Single-residue changes in an antibody Fv against an Enterococcus DUF2089 protein

The target is a DUF2089 domain-containing protein from Enterococcus, with the sequence: MKKEGVPRWILDLNEQEMEFVKSFLLSSGSIKELAGEYSLSYPTVRKRLDKLIQKIQVSERKDNDQVVKLIHQLEREGKIDRTIAKTVVNEYSKSLNCLLVD

The starting Fv, numbered sequentially along its heavy (H:) and light (L:) chains, is: VH: EVQLVQSGPEVKKPGASIKVSCRASGYTGTKYLLTWVRQAPGQGLEWMGWIIVAFGDTNSAQKFQGRVTMTTDTSTSTAYMEVRSLRSDDTAVYYCARNKSGKGGDYSIAYWGQGTLVTVSS VL: DIVMTQSPLSLPVTLGQPASISCRSSRGLLDFFDFTSLNWFQQRPGQSPRRLIHNVSNRASGVPDRFSGSGSRTDFTLKISRVEAEDVGVYYCMQNLESPYTFGQGTKVEIK

A model of the two together, with the target as the first chain:
Amino acid sequence: MKKEGVPRWILDLNEQEMEFVKSFLLSSGSIKELAGEYSLSYPTVRKRLDKLIQKIQVSERKDNDQVVKLIHQLEREGKIDRTIAKTVVNEYSKSLNCLLVD
Amino acid sequence: EVQLVQSGPEVKKPGASIKVSCRASGYTGTKYLLTWVRQAPGQGLEWMGWIIVAFGDTNSAQKFQGRVTMTTDTSTSTAYMEVRSLRSDDTAVYYCARNKSGKGGDYSIAYWGQGTLVTVSS
Amino acid sequence: DIVMTQSPLSLPVTLGQPASISCRSSRGLLDFFDFTSLNWFQQRPGQSPRRLIHNVSNRASGVPDRFSGSGSRTDFTLKISRVEAEDVGVYYCMQNLESPYTFGQGTKVEIK
């Protein structure tokens, strides 16, 4: 699987979370069908879905981070090289992960 | 056919911990809720909690919060329930139980393990 | 917590005769999906519980048709139309509408 160009919110999901997203989509968004498939009560499946939504929102904020965008803009402009850009983004992303709440 | 096979009986002293295992066979997916129920000698059934196998999320009865840890190992289709700081009134048969993967509103417990007798005595 | 109350707690019966067990919940058990979260379990002497009924009246696979469930809202009944020797044991109702899931006290069915 190519990792370049894959949104961070996809990369941050584990296998079970990806299966849950697929199941939700295949049920056409029916909470009842999703609950049936996972054998969960409505409050339980809704809480789990809300957790997943929150995780995606956090990942999207990281992916749209203005510092990250700036570093890549400087790389495209030739003001820093690709190796430097990758190093800075990687270290900055580690710092972001320490500040995020699950 | 789904079967739940639990670990064997154990004798423990007060203050010790017990970890009961529950291995599922016949269906090795993760789309089910695993429930733990105990039964003290001569008494009725008491719900302890459940774990969502796919995600590891748990919910437990208030009297057990802080003392009970429920986990799963999906690679071996095995669930575990640990009770810490055992007391003599924790003597009971401990059951794992799971629901049928449900369509048509069948969300309830469908399959029970054979039970694990835990005796707590000094 | 939802309290489940069974009556009677002891039920001696004659073989071949009907038996009836009542279960009352402290609140209605209708869930968001319009299912009623009331279940019945049987525990024969020395055995694990087994499911008899879910959603008030739906017999589980392999359960004989002499077992039937009925009721609504807070009042539920399990009936055995003709008691057989193998029906000796303790019967529990249970709600799984909300945590903590709760059981009735159990009804011990014995042959006279």
């Amino acid at each position: 699987m190519k990792k370049e160009g894959v949104p961070r919110w996809i990369l941050d999901l584990n296998e079970q979370e990806m299966e849950f997203v697929k199941s939700f989509l295949l049920s056409s968004g029916s909470i009842k069908e999703l609950a049936g498939e996972y054998s969960l009560s409505y409050p339980t499946v809704r809480k789990r879905l809300d957790k997943l939504i929150q995780k995606i929102q956090v990942s999207e904020r990281k992916d749209n981070d203005q510092v990250v965008k700036l570093i890549h803009q400087l790389e495209r402009e030739g003001k820093i090289d690709r190796t430097i850009a990758k190093t800075v983004v990687n270290e900055y992303s580690k710092s972001l992960n320490c500040l995020l709440v699950d | 056919e789904v079967q739940l096979v639990q670990s064997g009986p154990e004798v423990k002293k007060p203050g010790a911990s017990i970890k009961v295992s529950c291995r599922a066979s016949g269906y090795t997916g993760t789309k089910y809720l695993l429930t733990w129920v105990r039964q003290a000698p001569g008494q009725g059934l008491e719900w302890m909690g459940w774990i969502i196998v796919a995600f590891g999320d748990t919910n437990s009865a208030q009297k057990f919060q802080g003392r009970v840890t429920m986990t799963t190992d999906t690679s071996t289709s095995t669930a575990y329930m640990e009770v810490r700081s055992l007391r003599s009134d924790d003597t009971a048969v401990y059951y794992c139980a799971r629901n049928k993967s449900g369509k048509g509103g069948d969300y309830s417990i469908a399959y029970w393990g054979q039970g694990t007798l835990v005796t707590v005595s000094s | 917590d939802i309290v489940m109350t069974q009556s009677p707690l002891s039920l001696p019966v004659t073989l071949g005769q009907p038996a009836s067990i009542s279960c009352r919940s402290s609140r209605g058990l209708l869930d968001f999906f319009d299912f009623t979260s009331l279940n019945w379990f049987q525990q024969r002497p020395g055995q694990s519980p087994r499911r008899l009924i879910h959603n008030v009246s739906n017999r589980a696979s392999g359960v004989p048709d002499r077992f039937s469930g009925s009721g609504s809202r807070t009042d539920f009944t399990l009936k055995i139309s003709r008691v057989e020797a193998e029906d000796v044991g303790v019967y529990y109702c249970m709600q799984n509408l909300e945590s903590p899931y709760t059981f009735g006290q159990g009804t011990k069915v014995e042959i006279k």

All structures and effects on binding are a prediction model's plausible estimates, not measurements.

The first variant carries H:L33F in CDR-H1, where the leucine rests against target L40. Predicted engagement of the target wanes. The variant cannot be placed reliably on the target, so its contacts are unknown, but an aromatic ring may be too bulky for this site.

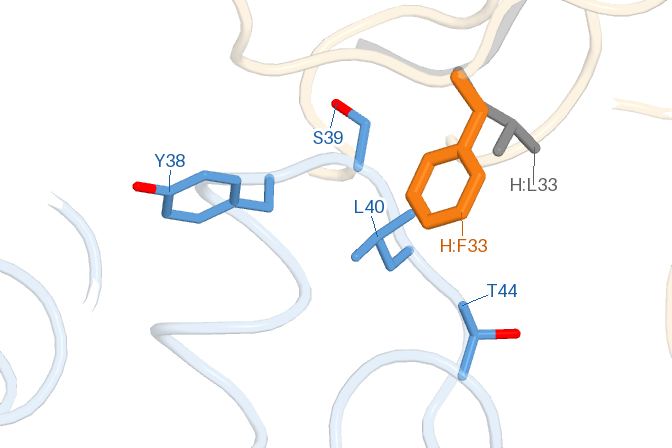
H:L33F is overlaid on the parent pose near target Y38, S39, L40 and T44, with the old side chain in gray, the new one in orange and target residues in blue. Here and below, any dashes link polar atoms that lie close in one sampled model; the text goes by what most predictions agree on, which may be fewer bonds.

The change H:I52L alters a CDR-H2 isoleucine that lies against target L40 and T44. The binder is now expected to bind less readily. No dependable binding geometry emerges. Leucine has the same size and a similar hydrophobicity, which suggests that the branching of isoleucine matters to the fit.

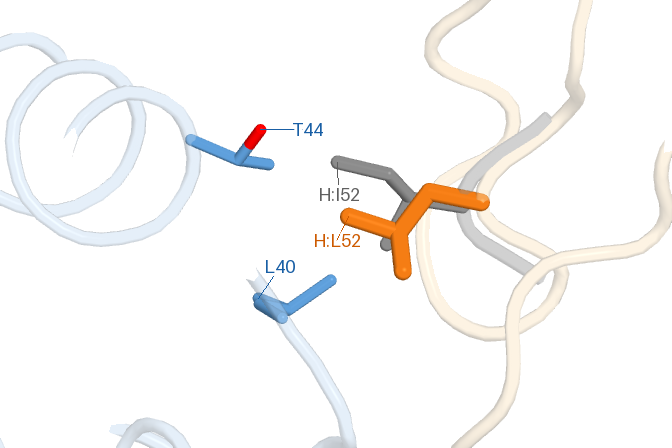
H:I52L is shown with target L40 and T44.

In the same loop, H:A54P replaces an alanine that only grazes target Q16 and Y38. The result is a loss of predicted affinity. The arrangement of the complex becomes uncertain. Proline restricts the backbone and removes its amide hydrogen, so it may distort the loop next to H:F55.

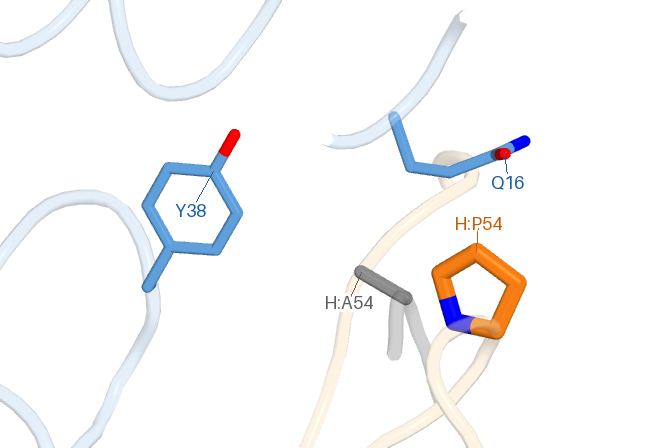
H:A54P is superimposed on the parent pose beside target Q16 and Y38.

The variant H:I52Q puts a polar amide in place of the isoleucine that contacts target L40 and T44. With this change, the binder is predicted to bind less strongly, and it finds no well-defined position on the target. Taken with the leucine result, this points to a preference for a compact, nonpolar, beta-branched side chain.

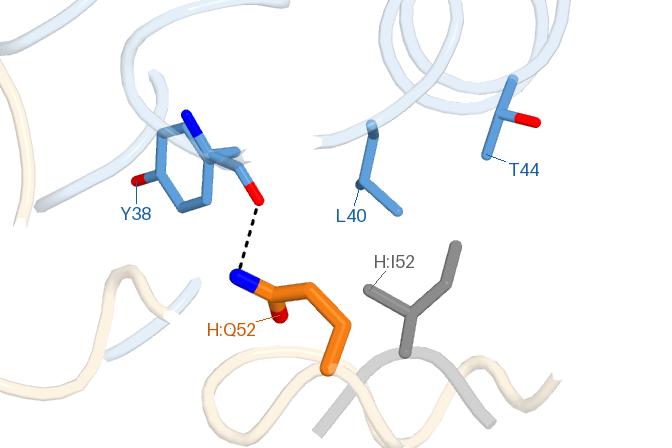
H:I52Q is shown with target Y38, L40 and T44.

In CDR-L1, L:F33L replaces a ring that sits against target I31, K32, A35 and Y42. Modelled binding gets worse, and the starting design remains the parent sequence. The new contacts cannot be assigned with confidence. Leucine probably covers too little of the helical surface that the phenylalanine spans.

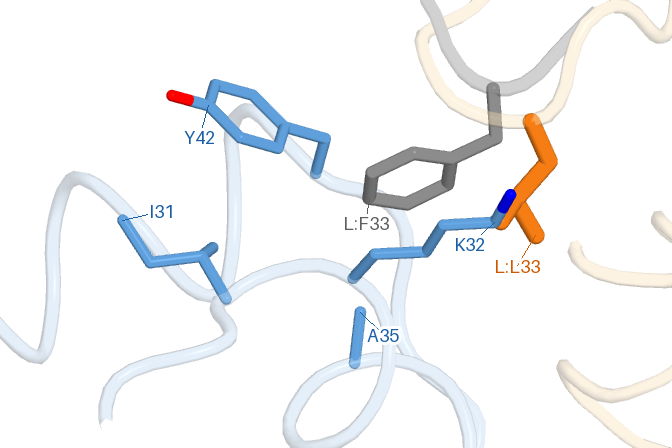
L:F33L is shown with target I31, K32, A35 and Y42.

The neighboring change L:F32Y adds a hydroxyl to a ring that leans on target Y42. This binder is expected to bind more avidly than the parent sequence, and the change is carried forward. The tyrosine keeps the contact with target Y42 and gains no evident hydrogen bond, so the contacts do not explain the improvement. A more polar ring may suit a partly exposed position.

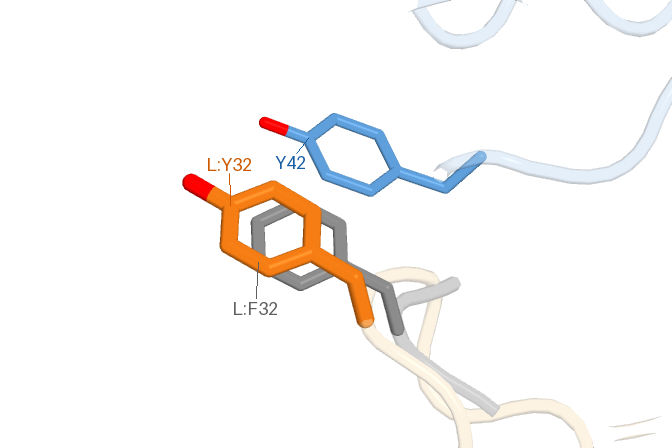
L:F32Y is shown beside target Y42.

The variant H:K31W replaces a CDR-H1 lysine that forms salt bridges with target E19 and E37, lies against target E37 and Y38, and hydrogen bonds through its backbone to target S39. Predicted engagement falls sharply, and no reliable complex is obtained. Tryptophan cannot pair with the acidic residues as a cation does, and its large, rigid ring may also be hard to accommodate.

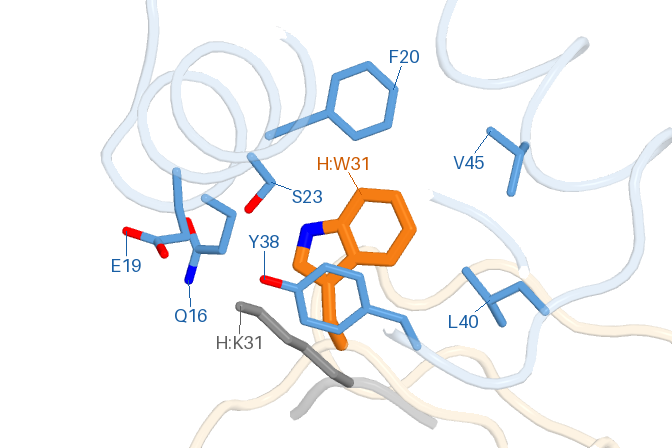
H:K31W is shown with target Q16, E19, F20, S23, Y38, L40 and V45.

The change H:K31R substitutes arginine for the same lysine, the partner of target E19 and E37. The binder is predicted to bind about as before, so the parent sequence keeps lysine. Arginine preserves the salt bridges and the contact with target Y38, while L:F35 loses its contact with target K32. Either long, positively charged side chain appears to serve here.

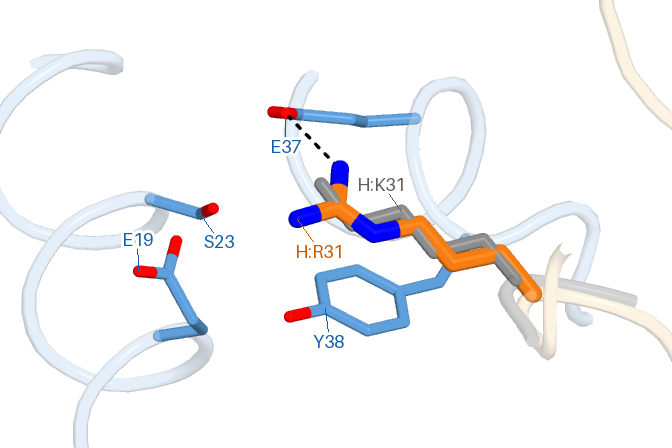
H:K31R is shown with target E19, S23, E37 and Y38.

In CDR-H2, H:F55Y adds a hydroxyl to a ring that contacts target Q16, E17, F20, Y38 and R48. The outcome is a large loss of predicted affinity. The variant has no trustworthy placement on the target. A likely explanation is that this ring is closely surrounded, leaving a hydroxyl either short of room or cut off from water without a partner.

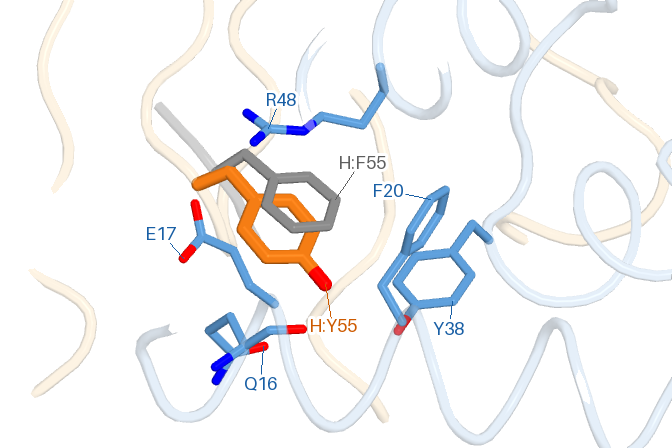
H:F55Y is overlaid on the parent pose among target Q16, E17, F20, Y38 and R48.

The variant H:L33E introduces a carboxylate in place of the CDR-H1 leucine that touches target L40. So changed, the binder is predicted to bind more strongly, and it becomes the parent sequence. The glutamate hydrogen bonds to the backbone of target S41 and the side chains of target S41 and T44, and also rests against that threonine. Elsewhere, H:W50 gains contact with target K47, H:D57 packs against target K51, and H:K103 forms a salt bridge with target E37. H:K31 gives up its salt bridge to target E19 and its packing against target E37. The gain plausibly comes from satisfying hydrogen bond donors where a target loop enters a helix, which neither leucine nor phenylalanine can do.

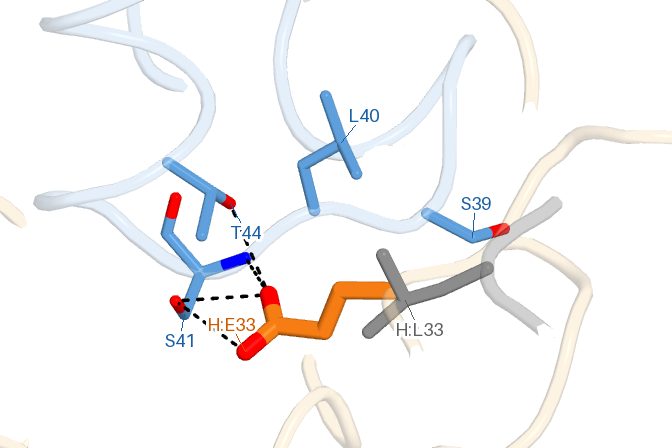
H:L33E is shown with target S39, L40, S41 and T44.

In CDR-L3, L:L97K replaces a leucine in marginal contact with target P43. Computed binding improves, and the change joins L:F32Y and H:L33E in the parent sequence. The lysine only brushes target Y42 and P43, so direct contacts do not account for the result. A charged side chain may be better suited than leucine to the edge of the interface.

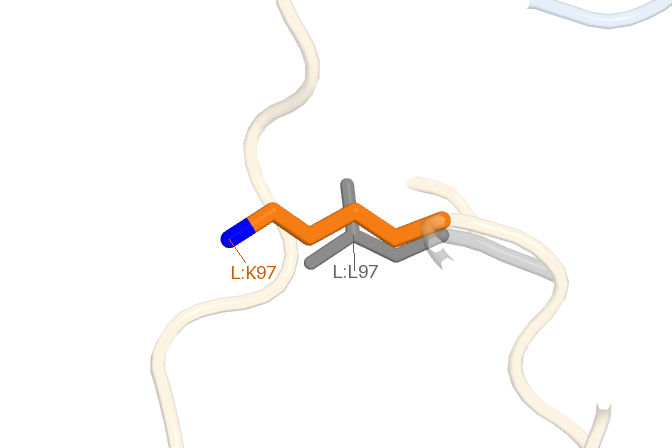
L:L97K is shown with no target residue near enough to be drawn.

The adjacent change L:N96D converts an asparagine that lightly touches target S41 and P43 into an acid. The variant is expected to bind about as avidly as the parent sequence and is not retained. The aspartate keeps only a glancing contact with target P43, which suggests that neither residue contributes much directly.

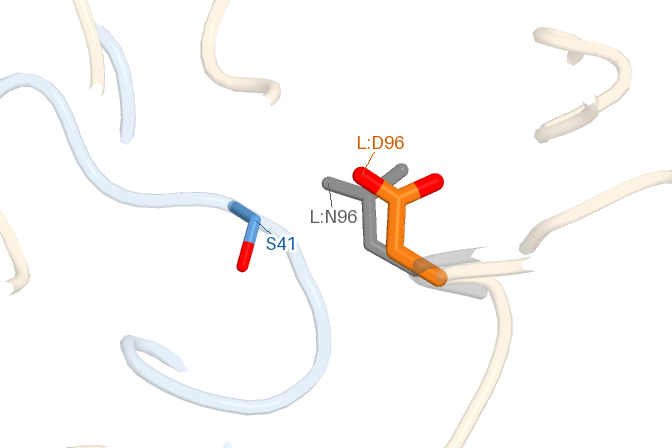
L:N96D is shown with target S41.

Also in CDR-L3, L:S99L enlarges a serine that just reaches target P43. Predicted engagement of the target weakens. The leucine does settle against target P43, H:N59 gains contact with target K47, and H:W50 and L:Y101 gain hydrogen bonds to target T44. These added contacts do not explain the decline, which may reflect a cost to the shape or solvation of the loop.

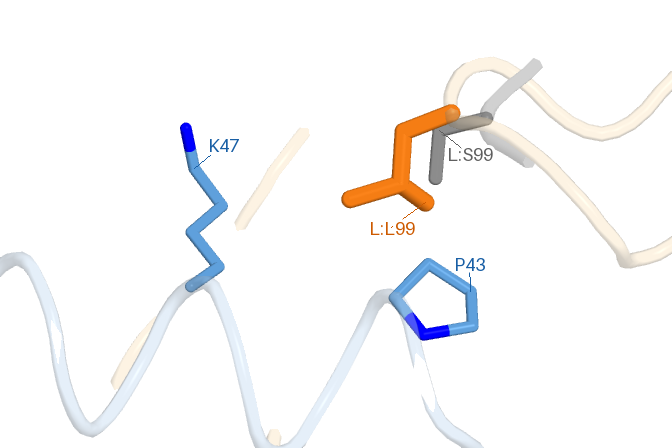
L:S99L is shown with target P43 and K47.

The change L:D31N neutralizes a CDR-L1 aspartate that has no persistent contact with the target. The binder is modelled to bind much as before, and the parent sequence is kept. The asparagine makes no lasting contact either, so the charge at this position probably matters little.

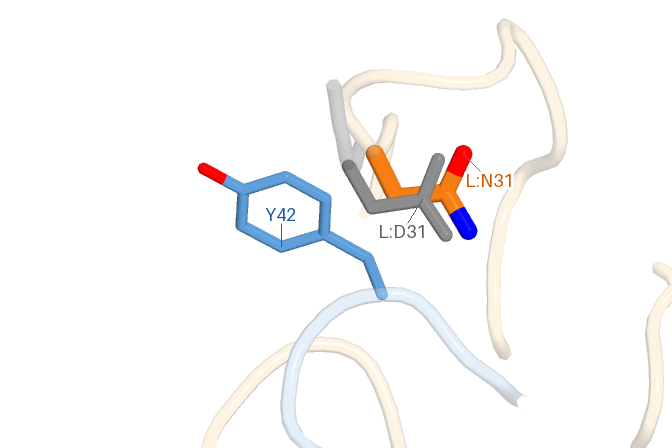
L:D31N is shown with target Y42.

The variant H:K31I replaces the CDR-H1 lysine, which in the current parent sequence hydrogen bonds to the backbone of target E37 and lies against target Y38. With isoleucine there, the binder is predicted to bind less strongly. The contact with target Y38 survives, but the hydrogen bond does not. In CDR-H2, H:I52 parts from target L40, H:F55 parts from target Y38, and the H:A54 backbone loses its hydrogen bond to target Q16. New contacts of H:F55 with target E17 and H:Y107 with target A35 apparently do not compensate. Together with the tryptophan and arginine variants, this suggests that the position needs a flexible side chain with a positively charged, hydrogen-bonding tip.

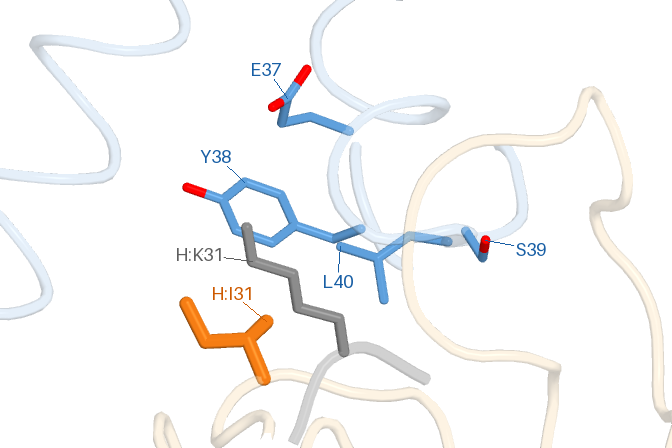
H:K31I is shown with target E37, Y38, S39 and L40.

The best design combines H:L33E, L:F32Y and L:L97K. Its predicted binding is far better than that of the starting design, and its interface is modelled with moderate confidence. Its sequence is: VH: EVQLVQSGPEVKKPGASIKVSCRASGYTGTKYELTWVRQAPGQGLEWMGWIIVAFGDTNSAQKFQGRVTMTTDTSTSTAYMEVRSLRSDDTAVYYCARNKSGKGGDYSIAYWGQGTLVTVSS VL: DIVMTQSPLSLPVTLGQPASISCRSSRGLLDYFDFTSLNWFQQRPGQSPRRLIHNVSNRASGVPDRFSGSGSRTDFTLKISRVEAEDVGVYYCMQNKESPYTFGQGTKVEIK

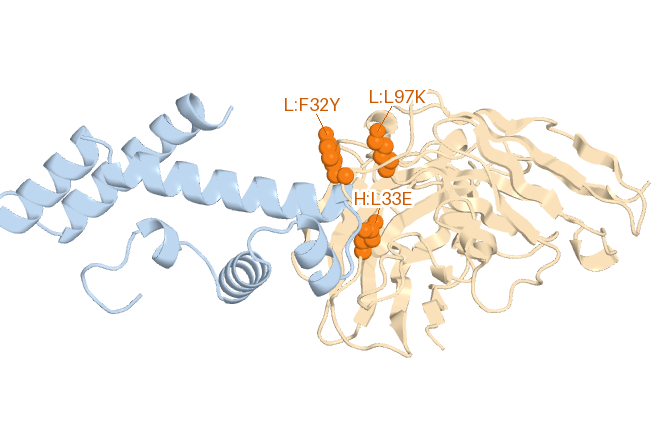
The whole final complex is shown with the target in pale blue, the binder in pale orange and the side chains changed by H:L33E, L:F32Y and L:L97K as orange spheres.

The predictions favor a binder that supplies polar partners to the target loop from S39 to S41 and to the start of the following helix. Glutamate at H:33 engages target S41 and T44, H:N99 and the H:G102 backbone hydrogen bond to target S39, and L:Y101 hydrogen bonds to target S41, while H:Y107 lies along the loop. Complementary charges flank this center, with H:D57 facing target R48 and K51 and H:K103 facing target E37. Lysine is favored at H:31, where arginine performs about equally in the background tested.

The nonpolar contacts appear to depend on exact shape. The predictions favor isoleucine at H:52 against target L40 and T44, phenylalanine at H:55 among target Q16, F20, Y38 and R48, and phenylalanine at L:33 across target I31, K32, A35 and Y42, with H:W50 covering target T44 and K47. Near target Y42, they prefer tyrosine at L:32 and lysine at L:97, for reasons the contacts leave open. They argue most strongly against tryptophan at H:31 and tyrosine at H:55, and also against isoleucine at H:31, phenylalanine at H:33, leucine or glutamine at H:52, proline at H:54, and leucine at L:33 or L:99. Overall, they favor keeping the fitted hydrophobic residues and matching the target's polar groups over adding hydrophobic bulk.